The target is a PaaI family thioesterase from Microbacteriaceae.

Target sequence: MTGTRLRPMRQDHDLEVLLRTPIHEHMGLREAEPGNPDAGLMLVCERPIANNSLMLHGGMIATSIDCAAAYAMFPTLSDDEVIMTSSLSISYMRPVPIGSEVRIRAEIVRRGRNTAFLTVTVRVGEKLIATAQIVKSIVHLDED

Starting antibody Fv, with heavy (HC) and light (LC) chains each numbered sequentially: VH: QVQLQESGPGLVAPSQSLSITCTVSGFSLTRFRVNWVRQPPGKGLEWLGMIRTSDKAYYNSALKSRLSISKDNSKSQVFLKMNSLHTDDTARYYCARDRSNVMLYWGQGTTVTVSS VL: DIVLTQSPASLSASVGETVTITCRASGNVHETLAWYQQKQGKSPQLLVYYADDLADGVPSRFSGSGSGTQYSLKINSLQPDDFGSYYCQHFYTLRTFGGGTKLEIK

Here is the predicted structure of the unmutated complex.
Amino acid sequence: MTGTRLRPMRQDHDLEVLLRTPIHEHMGLREAEPGNPDAGLMLVCERPIANNSLMLHGGMIATSIDCAAAYAMFPTLSDDEVIMTSSLSISYMRPVPIGSEVRIRAEIVRRGRNTAFLTVTVRVGEKLIATAQIVKSIVHLDED
Amino acid sequence: QVQLQESGPGLVAPSQSLSITCTVSGFSLTRFRVNWVRQPPGKGLEWLGMIRTSDKAYYNSALKSRLSISKDNSKSQVFLKMNSLHTDDTARYYCARDRSNVMLYWGQGTTVTVSS
Amino acid sequence: DIVLTQSPASLSASVGETVTITCRASGNVHETLAWYQQKQGKSPQLLVYYADDLADGVPSRFSGSGSGTQYSLKINSLQPDDFGSYYCQHFYTLRTFGGGTKLEIK
């Protein structure tokens, strides 16, 4: 590959493309309220994403948080911008049994030129399952 | 370097359609978005819409029913069409290229007068 | 849609003075706010973006500030070349310009 330069930095910011990413499809992630991006994402906990105790895997919660953050960020990104997660801090509060409907909602706290800060909540009904803080780096593609 | 130039009809009758072409150089339409902005004489700037590298276009909600933005990447051209013109559509029309969500590079603009 | 209310609409000041122009958003734009200068007969030019980042080549006597719904552009030590119109613009998801401020040099 030394003779071929890949362009791995360009990112498609279409929300349908985000949700059709294989891992996100596997998890059953979808818009919580179609046509209302402020409502965030949802999934139903099913066996393929459950841990050995038949609860939603903590790694799947983390992935859903990261996806919800991208879901909130993508409408704010220009085509010359790429986001990458710089840090993710999660406080897990309650387990999520199989069959539970999970809602994941990210909120942008600050959208700077090079860095965005978000908070994310994860709920089943009214019960708070997890909270998170996430920092996204914003990389700017070269002009040529 | 990066350049944008608008070309339009100059004078158009009411109820007709406006077509403006933005010809770009120094960058590829596959890599950067282009915005359309207008300015009526003696008035402020009004954002009309933008077209993304994916050809998806977004519009000012107040004008959306009358606007269409498209492009031809191989010709380095972006097109603005506005239907059902009224005299209030008289303005200088600009195209501008995004960088980091802001319009860093602007064309000179082209004046369109809507009059009988 | 987020509405930007810019004040004052016009302003007269002398060379050497400091002026401040304000921009109020009807909803939080999370610092996705820009300022443009437009000199008579010319295209707009970017001055500030992301509330407080100066565009390349802009003199340091210009500064932006603000957060949430309240933003300002400050011009220290006005120069003759600073007269013209100034516009704020948010770019959170779509775009809206403020109504503009015409700065006239006495």
């Amino acid at each position: 590959m030394t003779g071929t330069r890949l362009r791995p930095m360009r990112q498609d910011h279409d929300l349908e493309v985000l949700l059709r990413t294989p891992i996100h499809e596997h998890m059953g992630l979808r818009e919580a309220e179609p046509g209302n991006p402020d409502a965030g994402l949802m999934l139903v906990c099913e066996r393929p994403i459950a841990n050995n105790s038949l609860m939603l895997h903590g790694g799947m919660i983390a992935t859903s948080i990261d996806c919800a953050a991208a879901y909130a960020m993508f409408p704010t990104l220009s085509d010359d911008e790429v986001i990458m997660t710089s840090s993710l801090s999660i406080s897990y509060m309650r387990p999520v049994p199989i069959g539970s409907e999970v809602r994941i909602r990210a909120e942008i706290v600050r959208r700077g030129r090079n860095t965005a800060f978000l908070t994310v909540t994860v709920r089943v009904g009214e019960k708070l399952i997890a909270t998170a803080q996430i920092v996204k780096s914003i990389v700017h593609l070269d002009e040529d | 370097q990066v350049q944008l130039q608008e070309s339009g009809p100059g004078l158009v009758a009411p109820s007709q359609s406006l077509s403006i072409t933005c010809t770009v150089s120094g960058f590829s339409l596959t890599r950067f978005r282009v915005n359309w902005v207008r300015q009526p004489p003696g008035k402020g700037l009004e954002w009309l819409g933008m077209i993304r590298t994916s050809d998806k276009a977004y519009y000012n909600s107040a004008l959306k029913s009358r606007l269409s933005i498209s492009k031809d990447n191989s010709k380095s051209q972006v097109f603005l069409k506005m239907n059902s013109l009224h005299t209030d559509d008289t303005a200088r029309y600009y195209c501008a290229r995004d960088r980091s969500n802001v319009m860093l590079y602007w064309g000179q603009g082209t004046t369109v007068t809507v009059s009988s | 849609d987020i509405v930007l209310t810019q004040s004052p609409a016009s302003l007269s000041a002398s060379v050497g003075e400091t002026v401040t122009i304000t921009c109020r958003a009807s909803g939080n734009v999370h610092e996705t706010l820009a300022w443009y200068q437009q000199k008579q007969g010319k295209s707009p030019q970017l001055l500030v973006y992301y509330a407080d980042d100066l565009a390349d080549g802009v003199p340091s006597r210009f500064s932006g500030s603000g957060s949430g719904t309240q933003y300002s552009l400050k011009i220290n030590s006005l120069q003759p070349d600073d007269f013209g119109s100034y516009y704020c613009q948010h770019f959170y998801t779509l775009r809206t310009f403020g109504g503009g401020t015409k700065l006239e040099i006495k």

All structures and binding effects described here are computed predictions, not measurements.

Trial 1 combines HC Ser100→Asp with LC Tyr92→Ala/Thr93→Ser. The serine hydrogen-bonds to target Asp80 and His140, while the LC pair covers target Pro75, Thr76 and Ile108. The variant scores far below the starting design, which remains the template, the best design so far. No reliable binding geometry emerges. Placing an acid beside target Asp80 and removing an aromatic ring may both be costly.

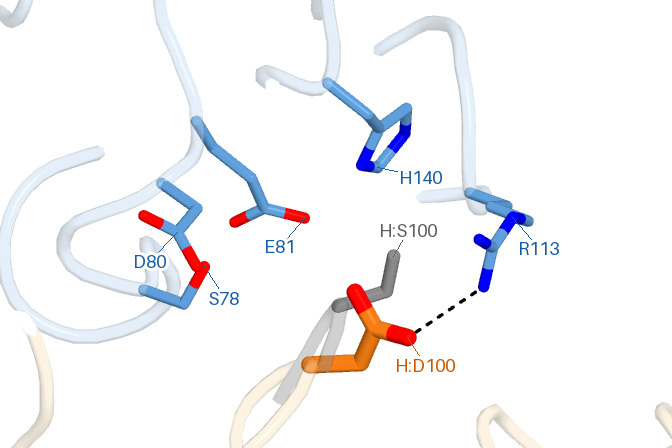
HC Ser100→Asp near target Asp80, Glu81 and His140, with the old side chain gray, the new one orange and target residues blue. These views use one predicted model apiece and draw its polar contacts as dashes; only those that persist from model to model count as bonds in the text.

Trial 2 makes LC Glu31→Asn, where the glutamate only grazes target Val109, Arg110 and Arg111. The substitution is predicted to weaken binding and is dropped. Asparagine settles against target Arg110, and HC Arg31 shifts its salt bridge from target Asp144 to Asp142. Losing a negative charge near the arginines may outweigh the closer fit.

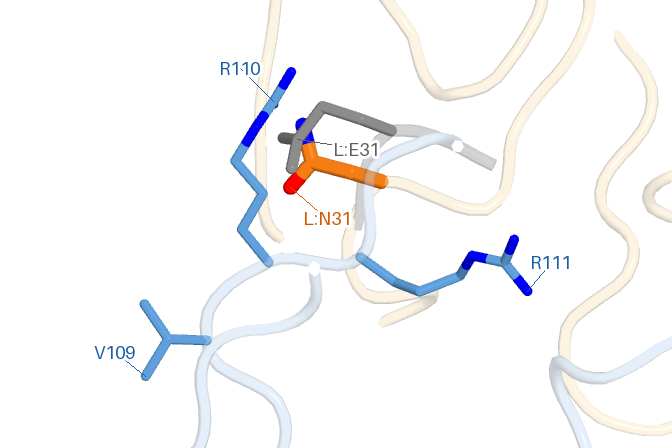
LC Glu31→Asn beside target Val109, Arg110 and Arg111.

Trial 3 introduces HC Arg31→Leu/Thr53→Phe and LC His30→Phe. The arginine touches target Arg10 and pairs with Asp144, the threonine hydrogen-bonds to target Asp79, and the histidine bonds to the target backbone at Ile108 and Arg111. The result is a much poorer predicted binder. Its position is uncertain, but hydrophobic side chains probably cannot replace the polar links to the target's acids.

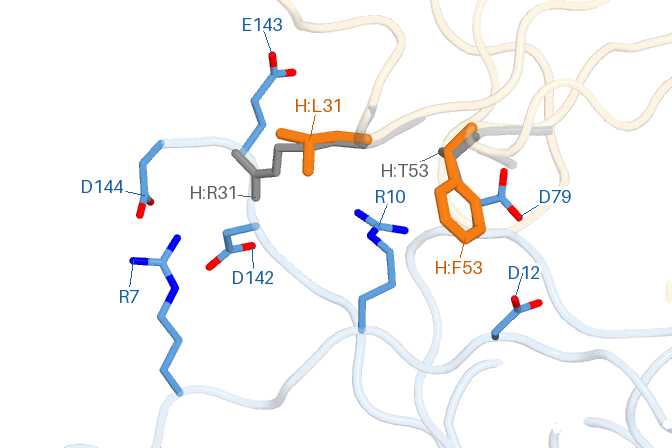
HC Arg31→Leu/Thr53→Phe with target Arg10, Asp79 and Asp144.

Trial 4 tests HC Phe32→Tyr/Arg33→Lys/Asn101→Asp. The phenylalanine lies against target Asp80 and Glu143, and the arginine against target Ser78 and Asp79. The asparagine hydrogen-bonds to target Glu81 and the backbone of Thr76 and Ser78. The set is predicted to destabilize the complex greatly, leaving no dependable model of its contacts. Repulsion between the new aspartate and target Glu81 is one possible contributor.

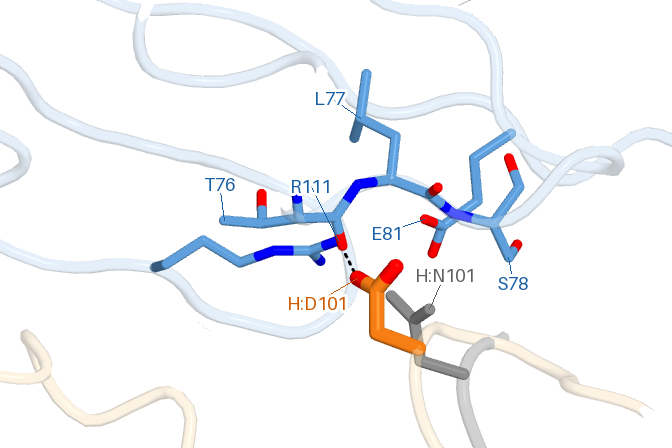
HC Asn101→Asp among target Thr76, Ser78 and Glu81.

In trial 5, LC His30→Ile/Tyr50→Trp/Thr93→Leu replaces residues that contact, respectively, target Ile108 and Arg111, the stretch from Arg111 to Arg113, and Pro75. The variant scores far below the template and cannot be placed with confidence. Tryptophan is bulkier than tyrosine and lacks its hydroxyl, so it may fit poorly by target Arg111, though its effect is not isolated.

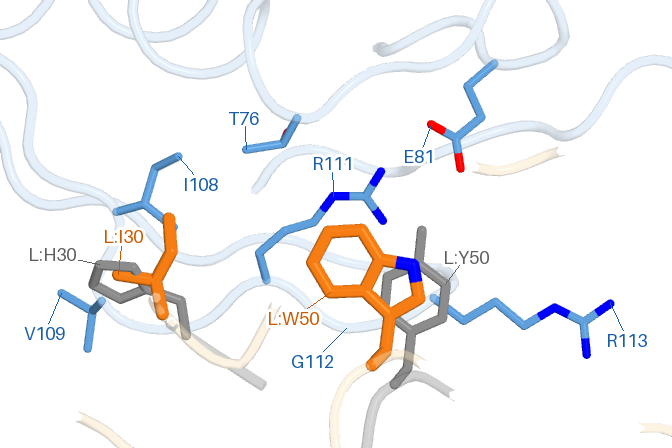
LC His30→Ile/Tyr50→Trp near target Ile108, Arg111 and Arg113.

Trial 6 joins HC Asp98→Gly/Arg99→Lys to LC Asp53→Ser. HC Asp98 only brushes target Ser78, whereas HC Arg99 forms salt bridges with target Asp80 and Glu143, as LC Asp53 does with target Arg113. Together they are predicted to impair binding severely. The new contacts are unresolved, but disrupted charge pairing and a floppier HC loop are plausible causes.

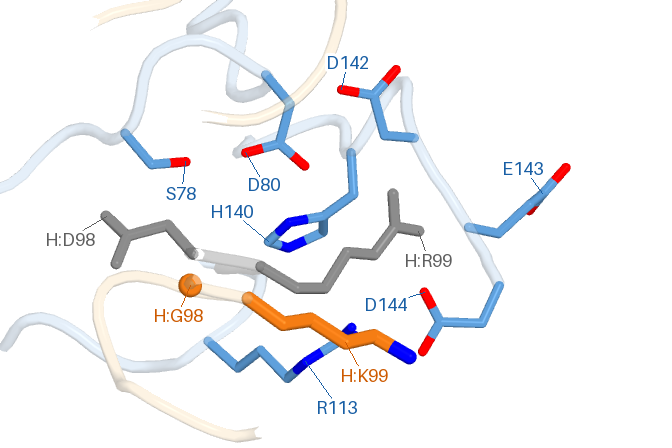
HC Asp98→Gly/Arg99→Lys with target Ser78, Asp80 and Glu143.

Trial 7 makes HC Phe32→Gln/Asn101→Phe/Tyr105→Phe. Both original aromatics contact target Glu143, the tyrosine through a hydrogen bond, and the asparagine bonds to target Thr76, Ser78 and Glu81. This is a far poorer predicted binder, with no trustworthy bound structure. Phenylalanine cannot supply the side-chain hydrogen bonds of asparagine or tyrosine, which may explain part of the loss.

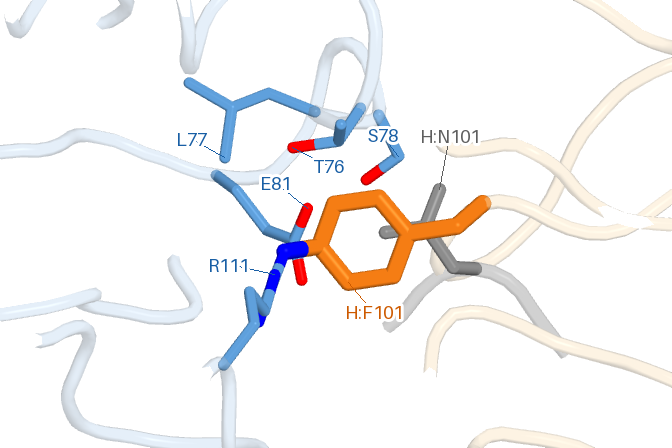
HC Asn101→Phe beside target Thr76, Ser78 and Glu81.

Trial 8 tests LC His30→Tyr/Glu31→Asn/Thr93→Arg. The histidine contacts target Ile108 and Arg111, the glutamate sits loosely by target Arg110, and the threonine rests on target Pro75. The combination is predicted to strengthen binding and becomes the template. Tyrosine keeps the packing on target Ile108 and the backbone bond to Arg111, while asparagine meets target Arg110. The new arginine adds a salt bridge to target Asp38 and a backbone bond to Pro75. Since LC Glu31→Asn is unfavorable alone, the gain probably depends on one or both of its companions.

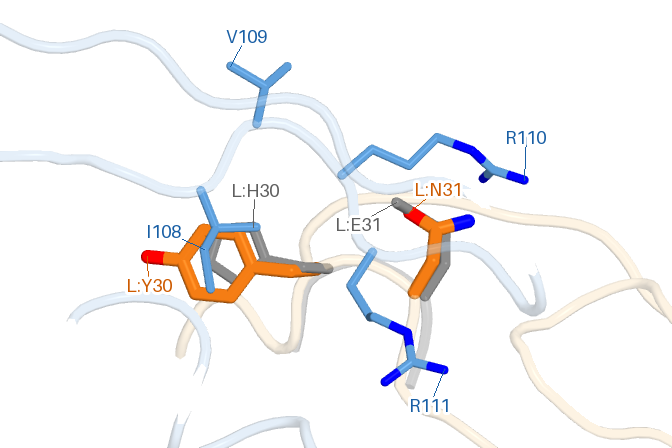
LC His30→Tyr/Glu31→Asn along target Ile108 to Arg111.

Trial 9 combines HC Arg33→His/Arg99→His with LC Asn31→Ser. HC Arg33 touches target Ser78 and Asp79, HC Arg99 engages target Asp80, Leu141 and Glu143, and LC Asn31 meets target Arg110. The variant scores below the template. HC His33 and LC Ser31 gain hydrogen bonds to target Asp79 and Arg110, respectively, but HC His99 merely skims target Arg113. The salt bridges lost with this shorter, mostly neutral residue likely outweigh those gains.

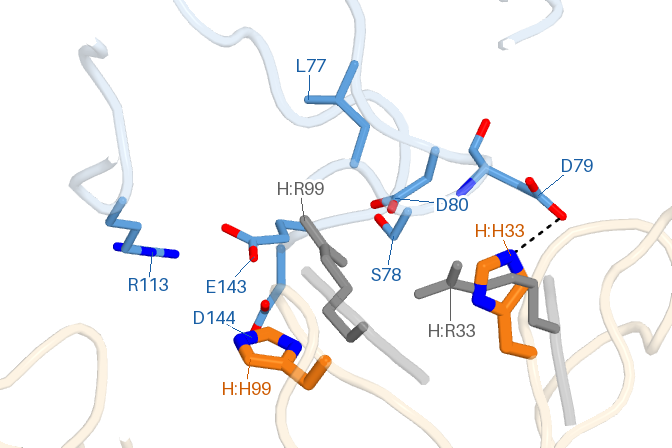
HC Arg33→His/Arg99→His near target Asp79, Asp80 and Glu143.

Trial 10 makes HC Arg52→Tyr, replacing a salt-bridge partner of target Asp79. Predicted binding is essentially unchanged, and the template keeps arginine. Tyrosine still lies against target Asp79, and HC Ser54 gains a hydrogen bond to target Asp12, suggesting that this salt bridge is dispensable or readily offset.

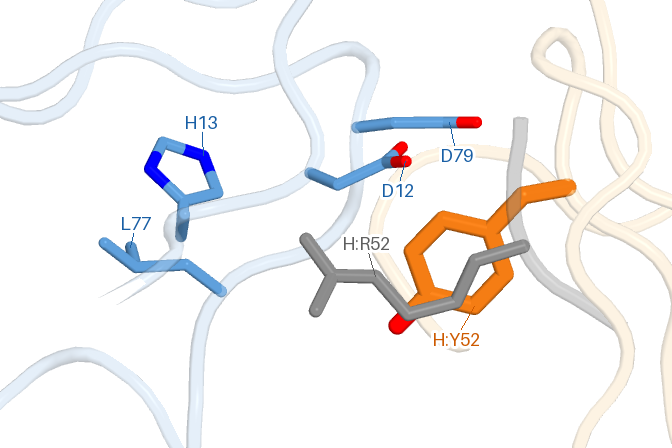
HC Arg52→Tyr with target Asp12, His13 and Asp79.

Trial 11 introduces HC Tyr58→Leu/Met103→Ile and LC Tyr49→Val. Neither HC residue contacts the target consistently, while the LC framework tyrosine touches and hydrogen-bonds to target Arg113. The set is predicted to stabilize the complex and is carried forward. The new HC residues also lack steady contacts, and valine hardly reaches target Arg113. Elsewhere, HC Arg33 and Ser100 gain hydrogen bonds to target Ser78 and Asp80, while HC Arg99 loses its bridge to target Asp80 and HC Asn101 its bond to target Glu81. The loops may be resettling, but the contacts do not clearly explain the gain.

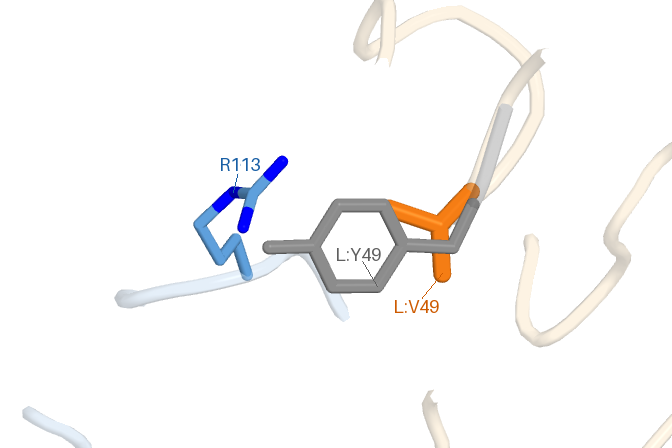
LC Tyr49→Val beside target Arg113.

Trial 12 pairs HC Arg31→Asn with LC Val49→Tyr/Arg93→Tyr. HC Arg31 engages target Arg10, Asp142 and Asp144, the valine lies near target Arg113, and LC Arg93 contacts target Pro75. The variant scores far below the template. LC Tyr49 regains its bond to target Arg113, and LC Tyr93 preserves the Pro75 contacts, but HC Asn31 holds only target Arg10. Losing that grip on the target's acidic tail is a likely contributor.

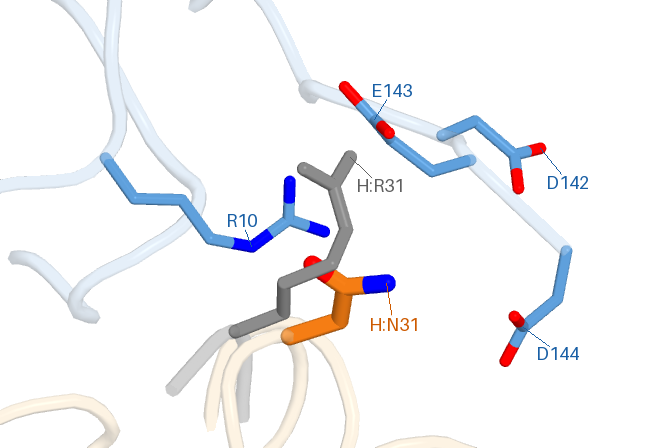
HC Arg31→Asn near target Arg10, Asp142 and Asp144.

Trial 13 makes HC Val102→Ile at a position with no persistent target contact. The substitution is predicted to improve binding and enters the template. Isoleucine just reaches target Arg113, HC Arg31 adds packing against target Glu143, and HC Arg52 moves its salt bridge from target Asp79 to Asp12. With so little direct contact, the extra carbon may act by adjusting how the loop sits.

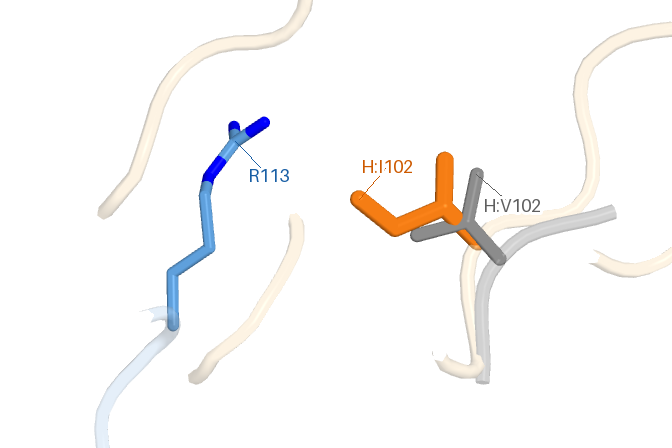
HC Val102→Ile near target Arg113.

Trial 14 tests HC Thr30→Asn with LC Thr32→Pro/Tyr92→Ile. HC Thr30 grazes target Arg10, LC Thr32 touches target Thr76 and Arg111, and LC Tyr92 covers target Pro75 and Thr76. The result is a poorer predicted binder. Asparagine has no steady partner, proline retains only target Arg111, and isoleucine only target Thr76. Thinner packing on the target's helical Pro75 and Thr76 may be responsible.

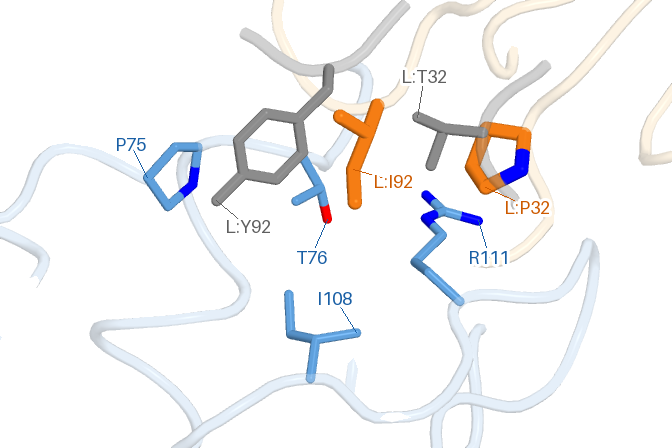
LC Thr32→Pro/Tyr92→Ile with target Pro75, Thr76 and Arg111.

Trial 15 combines HC Arg52→Lys with LC Tyr50→Asn/Asp53→Val. The arginine pairs with target Asp12, the tyrosine lies along target Arg111 to Arg113, and the aspartate pairs with target Arg113. These substitutions are predicted to weaken binding and are not kept. Both salt bridges vanish, and asparagine bonds to the backbone of target Arg111 but no longer packs against that residue. Lost charge pairing and reduced surface contact may both matter.

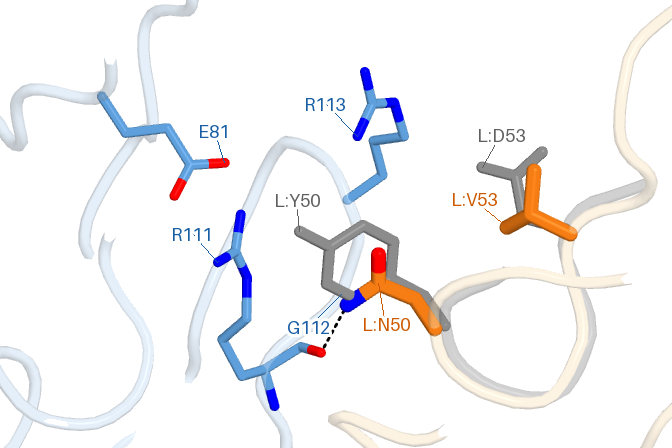
LC Tyr50→Asn/Asp53→Val beside target Arg111, Gly112 and Arg113.

The best design is the template from trial 13, a far better predicted binder than the start, with a confidently modelled interface. It carries HC Tyr58→Leu/Val102→Ile/Met103→Ile and LC His30→Tyr/Glu31→Asn/Tyr49→Val/Thr93→Arg.

Final sequence: VH: QVQLQESGPGLVAPSQSLSITCTVSGFSLTRFRVNWVRQPPGKGLEWLGMIRTSDKALYNSALKSRLSISKDNSKSQVFLKMNSLHTDDTARYYCARDRSNIILYWGQGTTVTVSS VL: DIVLTQSPASLSASVGETVTITCRASGNVYNTLAWYQQKQGKSPQLLVVYADDLADGVPSRFSGSGSGTQYSLKINSLQPDDFGSYYCQHFYRLRTFGGGTKLEIK

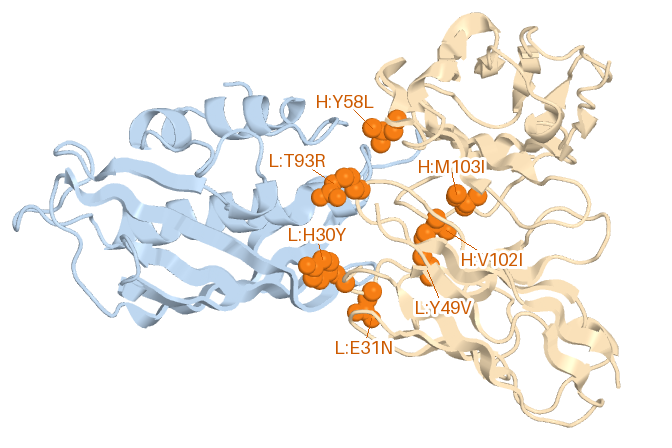
The whole final complex, with the target pale blue, the binder pale orange and side chains that differ from the start as orange spheres.

The predictions favor a binder that complements two oppositely charged regions of the target. For the acidic target stretches Asp79 to Glu81 and Asp142 to Asp144, they favor arginines at HC 31 and 99, with small, neutral hydrogen-bonding residues at HC 53, 100 and 101. For the basic target stretch Arg110 to Arg113, they favor tyrosine at LC 50 and aspartates at LC 52 and 53. Tyrosines at LC 30 and 92 cover target Ile108, Pro75 and Thr76, assisted by LC Arg93. HC 52 tolerates tyrosine, and aliphatic substitutions at the margins, such as isoleucine at HC 102, can help.

The changes to avoid appear to be adding acids at HC 100 or 101, shortening the HC 31 and 99 arginines, replacing the HC's hydrogen-bonding side chains with hydrophobic ones, and removing the rings at LC 50 or 92. These cautions come from combined substitutions, so the cost of each alone remains uncertain.